Editing a nanobody against a NUDIX domain protein

The target is a NUDIX domain-containing protein from Acidimicrobiia.

Target sequence: MPEPCVGAVLLWDGALLLVKRGQEPGIGQWSLPGGRLEPQEAWQDGVEREVQEETGLKVNCGEFVGWVERSVAGHRYLIADFFVTTEDPSGATPGDDAGDLTFVDPEQIKSLELTAGLEEFLFQHSVLTP

Starting nanobody, numbered sequentially rather than by an antibody scheme: QVQLVESGGSLVQPGGSLRLSCAASGRTFSTYSMGWFRQAPGKEREFVAAINWSGDSTNYADSAKGRFTLSRDNTKNTVYLQMNSLKPDDTAVYYCAAARLFSTRLTEALVKYWGQGTQVTVSS

Predicted structure:
Amino acid sequence: MPEPCVGAVLLWDGALLLVKRGQEPGIGQWSLPGGRLEPQEAWQDGVEREVQEETGLKVNCGEFVGWVERSVAGHRYLIADFFVTTEDPSGATPGDDAGDLTFVDPEQIKSLELTAGLEEFLFQHSVLTP
Amino acid sequence: QVQLVESGGSLVQPGGSLRLSCAASGRTFSTYSMGWFRQAPGKEREFVAAINWSGDSTNYADSAKGRFTLSRDNTKNTVYLQMNSLKPDDTAVYYCAAARLFSTRLTEALVKYWGQGTQVTVSS
């Protein structure tokens, strides 16, 4: 059975929050903030917790964006992605597991190495537009 | 509209000092790493220095280490480049740059806003 995970889509002033992976798989690649749900944790609580852990930001969970399925090194993940909002992003800092963070503008996303399938997901759900 | 406006470029003798300023307007830059690039005649623009969002981490090109100091004042939306022990090789147009990157690993590809540049000339 796939492991349940969450991810966060935070847009601030038109720019998307990404974190740089500090651990394998995909070390050095950029992804949405997120991670595994804890036992008995509601999806919305999980996304708010993961954002705070990885970026230090307090966020409010909003609408569901979509599902992502990943298979990596024999492990299967089912990721629920949600829009989140923050009142002030200026306190953001990478958590212990992240190597860096950015609010990337859509026109600059190609300058980043994204985790597999992320750019396609963002276009499919109109998070990025041409 | 967002603007970065450099100032402080001048003609100076070798060994002299200059302080460059970059004032940002049109929005708060508290989620931007900021820095300086420079371009000498006939050369590609090169990284000089960058400072992170909070101002507590900086990165300098090898040619700038020990001679240049970058700082920022977020209440004034301004960054400063103090340049000491200037050499003729420092002659260039200096450009202020801003990118939405937490770290100080600022590359041209990630720069969202460029200033128009200020000329620094180091000559006898």

All structures and outcomes here are computed predictions, and none has been measured.

The first candidate is R100N/L101F/S103A, in the binder's CDR3 loop. R100 forms a salt bridge with target D13, packs against A15 and F103, and hydrogen-bonds with W12, T102 and F103. Binder L101 rests on target W30 and D100, and binder S103 hydrogen-bonds to that aspartate. The model suggests that these edits leave affinity lower than before. No reliable pose emerges, but removing the arginine's charge and the serine's hydroxyl plausibly costs polar contacts. The starting sequence remains the working design.

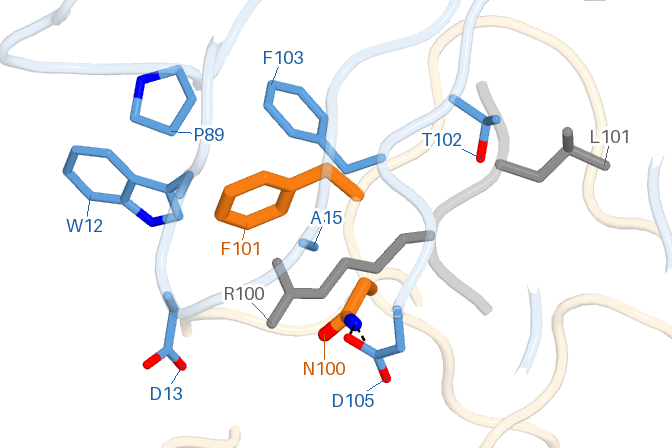
R100N and L101F near target D13 and F103, with old side chains gray, new ones orange and target residues blue. Only one of the repeated predictions is pictured each time, with dashes for its possible hydrogen bonds; a bond that most other predictions lack is treated as absent in the text.

L101Y/V111F puts aromatic rings at two CDR3 positions. The leucine touches target W30 and D100, while the valine's backbone hydrogen-bonds to target Q108. Following these edits, the target is predicted to be bound far worse than by the working design. The new contacts are uncertain; either ring may be too bulky for its site. Neither edit is kept.

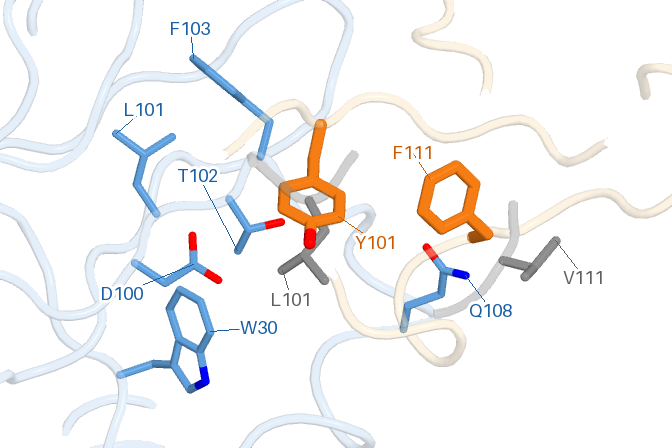
L101Y and V111F with target W30, D100 and Q108.

In S30N/V111A/K112R, the CDR1 serine only grazes target S90. In CDR3, V111 bonds through its backbone to target Q108, and K112 forms a salt bridge with target D105. Introducing these edits lowers predicted affinity, and they are dropped. Arginine preserves the positive charge and alanine the backbone, so the old contacts offer no clear explanation, and the new pose is too uncertain to help.

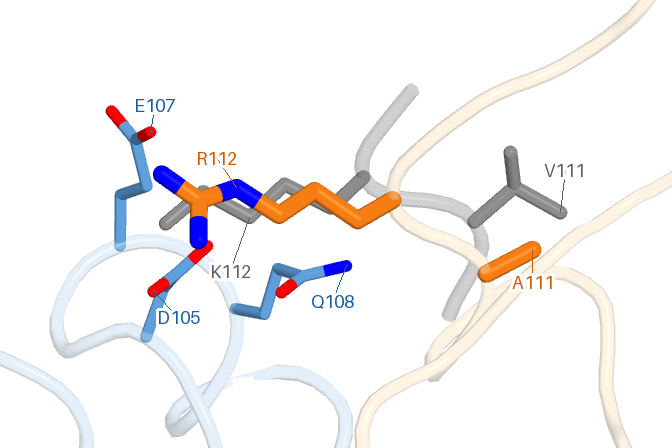
K112R and V111A beside target D105, E107 and Q108.

T31V/S54H/V111P spans all three binding loops. T31 in CDR1 lies against target P89 and S90, S54 in CDR2 has no lasting contact, and V111 makes its backbone bond to target Q108. The model suggests that affinity ends up higher, and this becomes the working design.

Binder V31 now packs against target P89 and F103, a nonpolar setting suited to valine. Binder H54 reaches target G91 and hydrogen-bonds to the backbone of A92, while binder P111 loses the Q108 bond. Elsewhere, binder W53 gains contact with target T102, and binder R100 trades bonds to target W12, D13 and T102 for a salt bridge to D105 and a bond to the F103 backbone. The gains at 31 and 54 may outweigh a cost at 111, though no edit is isolated.

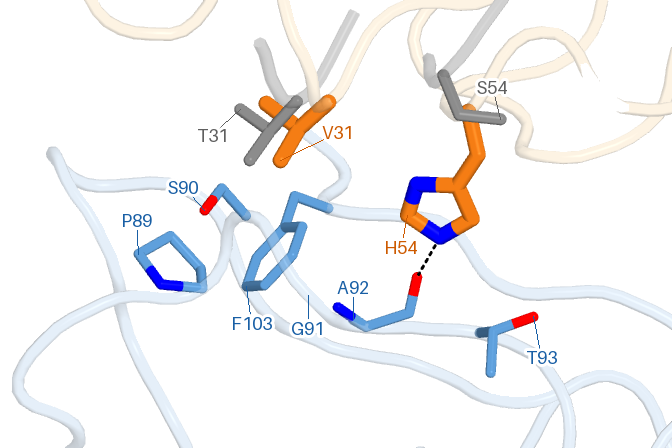
T31V and S54H with target P89, G91, A92 and F103.

T28G/L101I changes a CDR1 threonine that leans on target W12 and the CDR3 leucine that leans on target W30. With these edits, the target is expected to be bound better than by the working design, so both carry forward. G28 only brushes target W12, and I101 lightly touches target D100, L101 and T102. These faint contacts do not explain the gain; a change in loop shape is one possibility.

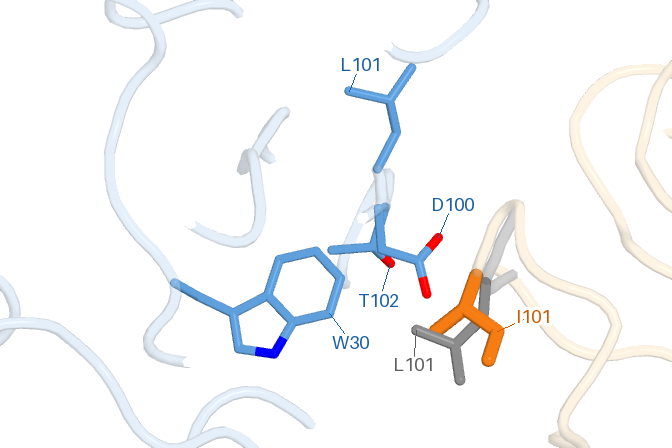
Binder edit L101I beside target W30, D100, L101 and T102.

Next comes V31L/R100S/S103F. Binder V31 touches target W12, P89 and F103; binder R100 engages target F103 and D105; and binder S103 hydrogen-bonds to target D100. Introducing the edits sharply lowers predicted affinity, and the working design stands. No dependable pose is found. Serine cannot replace the arginine's salt bridge, nor phenylalanine the serine's hydroxyl, so lost polar contacts are again a likely cause.

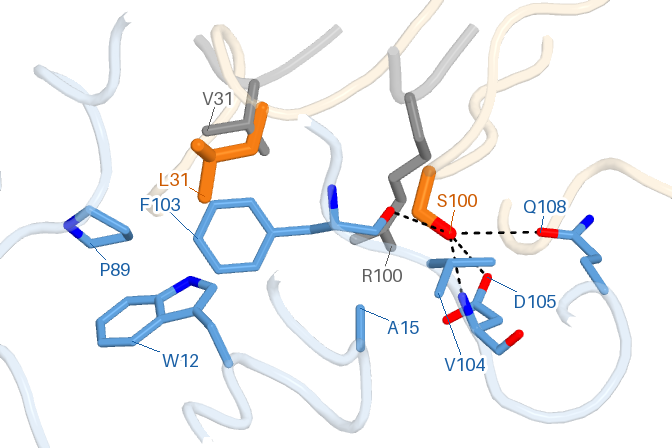
R100S and V31L near target W12, P89, F103 and D105.

W53L/F102R replaces two aromatic residues. W53 in CDR2 covers target A92, L101, T102 and F103. F102 in CDR3 sits against target T93, P94 and L101, and its backbone bonds to target D100 and L101. The model puts affinity far below that of the working design, so the edits are discarded. The complex is poorly defined, but leucine probably covers less surface than tryptophan, and arginine would bring charge into a largely nonpolar site.

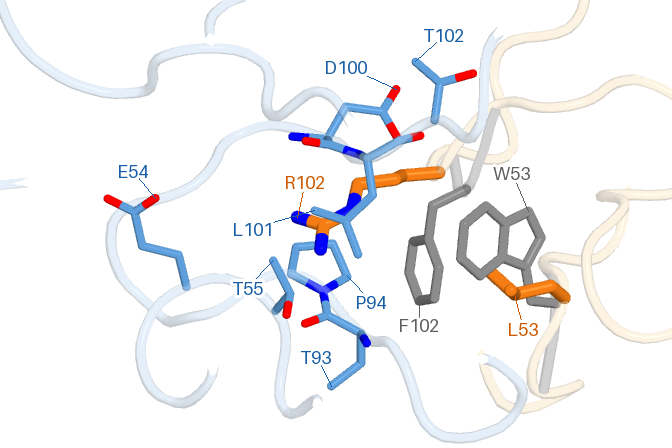
F102R and W53L laid onto the working design's pose, with target T93, P94 and L101.

G28R/F102P alters the glycine that skims target W12 and the phenylalanine that pairs its backbone with target L101. After these edits, predicted binding is far worse, and neither is retained. There is no trustworthy pose to inspect. Proline lacks both an aromatic ring and a backbone NH, so it could disrupt packing and backbone pairing together, although G28R may contribute.

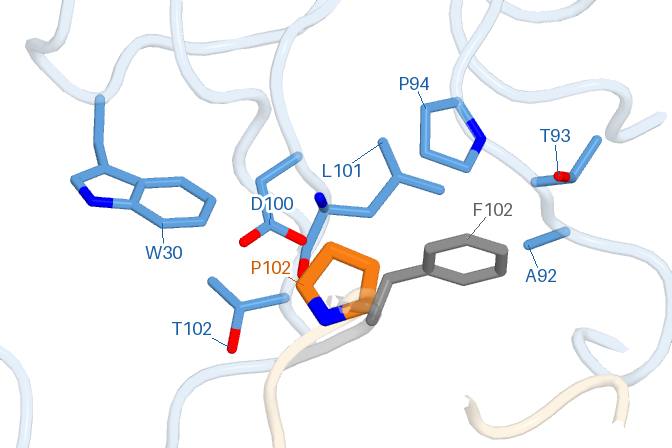
F102P overlaid on the working design's pose, near target T93, P94 and L101.

G28F/F102K/S103P revisits those positions and adds the serine that bonds to target D100. Introducing this set greatly lowers computed affinity, leaving the working design unchanged. The model cannot place the binder with confidence. Lysine seems a poor substitute for a ring against target P94 and L101, and proline removes the hydroxyl and backbone NH available to the aspartate.

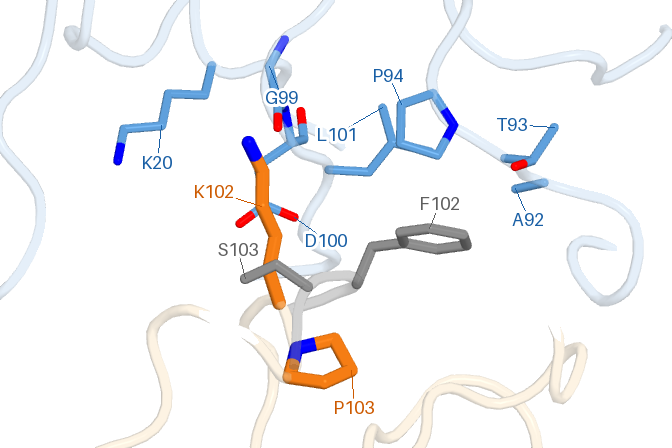
F102K and S103P placed on the working design's pose, with target P94, D100 and L101.

T107P/P111V changes two CDR3 residues that have no stable target contact. The model suggests that these edits leave affinity far higher than before, and the candidate becomes the working design. The restored V111 regains its backbone bond to target Q108, consistent with valine having the NH that proline lacks. P107 makes no steady contact but might stiffen the loop; its effect cannot be separated from the valine's.

Elsewhere, binder W53, H54 and R100 gain hydrogen bonds to target A92, T93 and T102, respectively. Binder R27 loses its salt bridge to target D13, and binder K112 its packing against target Q108.

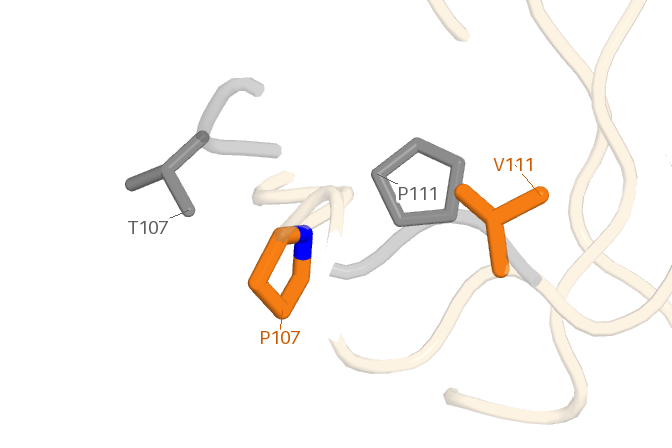
P111V and T107P, with no target residue close enough to draw.

In W53R/R100K/L110I, the tryptophan packs against target A92, L101 and F103. The arginine now bridges target D13 and D105 and bonds to T102 and F103, while the CDR3 leucine touches target L112 and bonds through its backbone to Q108. Making these edits lowers predicted affinity steeply, so they are set aside. No clear pose results. Losing the tryptophan's broad face may matter, and lysine, despite its charge, is unlikely to reproduce arginine's spread of hydrogen bonds.

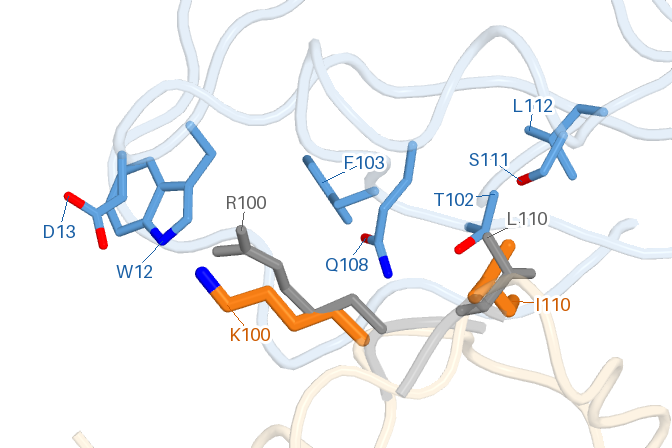
R100K and L110I with target D13, F103, Q108 and L112.

G28A/I101W replaces a glycine now without steady contact and an isoleucine lying against target W30, D100 and T102. Following these edits, the target is predicted to be bound far worse, and they are not kept. W101 touches target W30, T102 and L112 and hydrogen-bonds to D100, while A28 stays out of steady contact. These contacts do not account for the drop. The large ring may strain the loop, which would fit the earlier phenylalanine and tyrosine candidates at 101, but the binder might also need glycine's flexibility at 28.

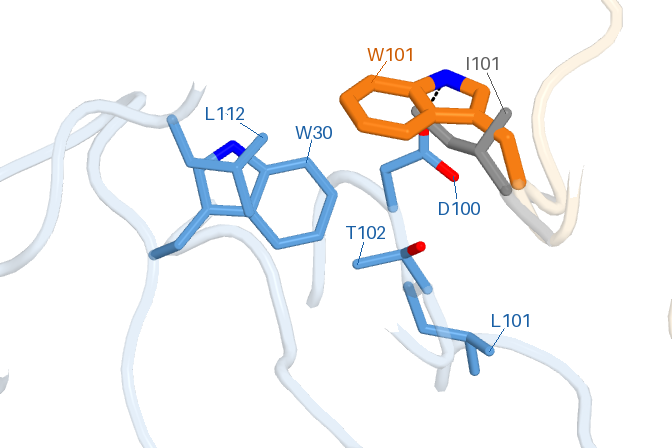
I101W among target W30, D100, T102 and L112.

I101L/S103A changes the same isoleucine, along with the serine whose backbone and side chain both bond to target D100. The model suggests much lower affinity, and the working design stays. Binder L101 touches target W30 and D100 but no longer T102. Binder A103 keeps the backbone bond and packs against target D100, but the side-chain bond is gone. The missing hydroxyl is a plausible cause, though the return to leaucine may share responsibility.

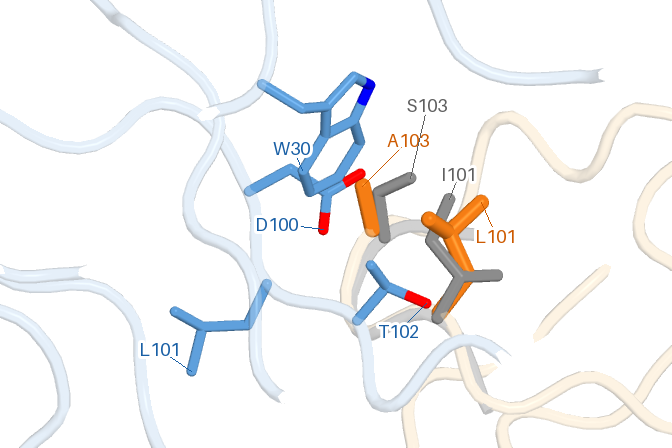
I101L and S103A beside target W30, D100 and T102.

F102I/A109S/L110N lies within CDR3. The phenylalanine rests on target T93, P94 and L101; the alanine and leucine make backbone bonds to target Q108, and the leucine also touches target L112. With these edits, binding is expected to be far worse than for the working design, so none carries forward. The pose is unresolved. Isoleucine may fill the ring's site poorly, and polar asparagine is an unlikely partner for the target's leucine.

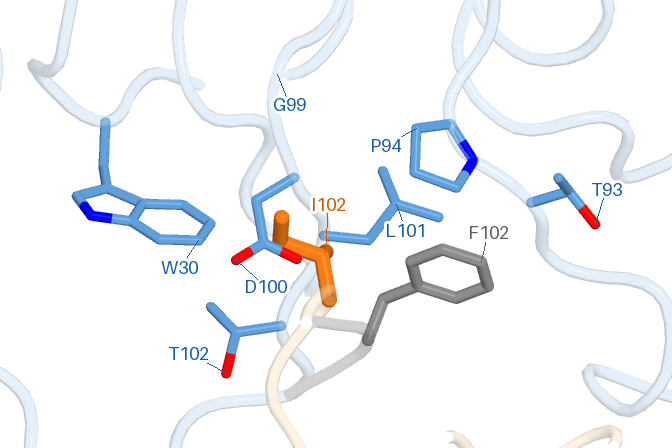
F102I laid onto the working design's pose, beside target T93, P94 and L101.

H54N/R100L replaces the histidine that contacts target G91, A92 and T93, and the arginine that links target D13 and D105. Introducing the pair greatly lowers modelled affinity, and it is dropped. With no reliable pose, the reason is an inference: leucine cannot form salt bridges, and the shorter asparagine may miss the histidine's partners.

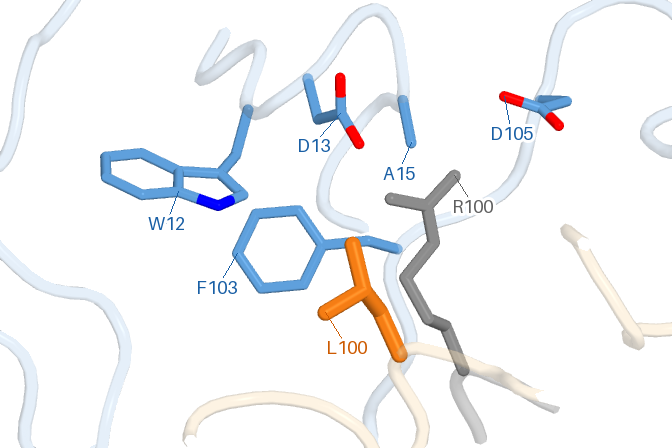
R100L near target D13, F103 and D105.

The best design overall carries T28G/T31V/S54H/L101I/T107P. It has a confidently modelled interface and is predicted to bind far better than the starting nanobody.

Final sequence: QVQLVESGGSLVQPGGSLRLSCAASGRGFSVYSMGWFRQAPGKEREFVAAINWHGDSTNYADSAKGRFTLSRDNTKNTVYLQMNSLKPDDTAVYYCAAARIFSTRLPEALVKYWGQGTQVTVSS

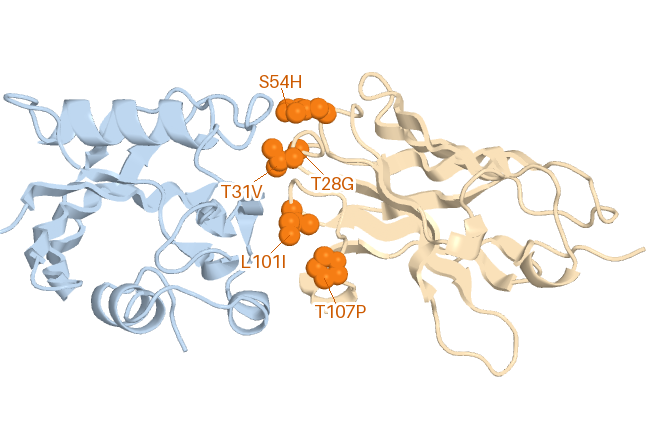
The whole final complex, with the target pale blue, the binder pale orange and side chains that differ from the start as orange spheres.

The predictions favor a binder whose CDR3 pairs its backbone with the target strand from D100 to F103. On the binder, that means arginine at 100 to reach target D13 and D105, isoleucine at 101 against target W30, phenylalanine at 102 against target P94 and L101, and serine at 103 to offer target D100 a hydroxyl. Around this core, they favor a small nonpolar valine at 31, a broad tryptophan at 53 and a hydrogen-bonding histidine at 54. Further along, the backbone of binder residues 109 to 111 should stay available to target Q108, with leucine at 110 meeting target L112 and lysine at 112 meeting target D105. Binder G28 and P107 may help through loop shape.

Because edits always come in groups, these preferences are inferred rather than isolated. The predictions argue against aromatic bulk at binder position 101, against replacing the rings at 53 and 102, against giving up the arginine at 100 or the hydroxyl at 103, and against proline where the backbone donates a hydrogen bond to the target.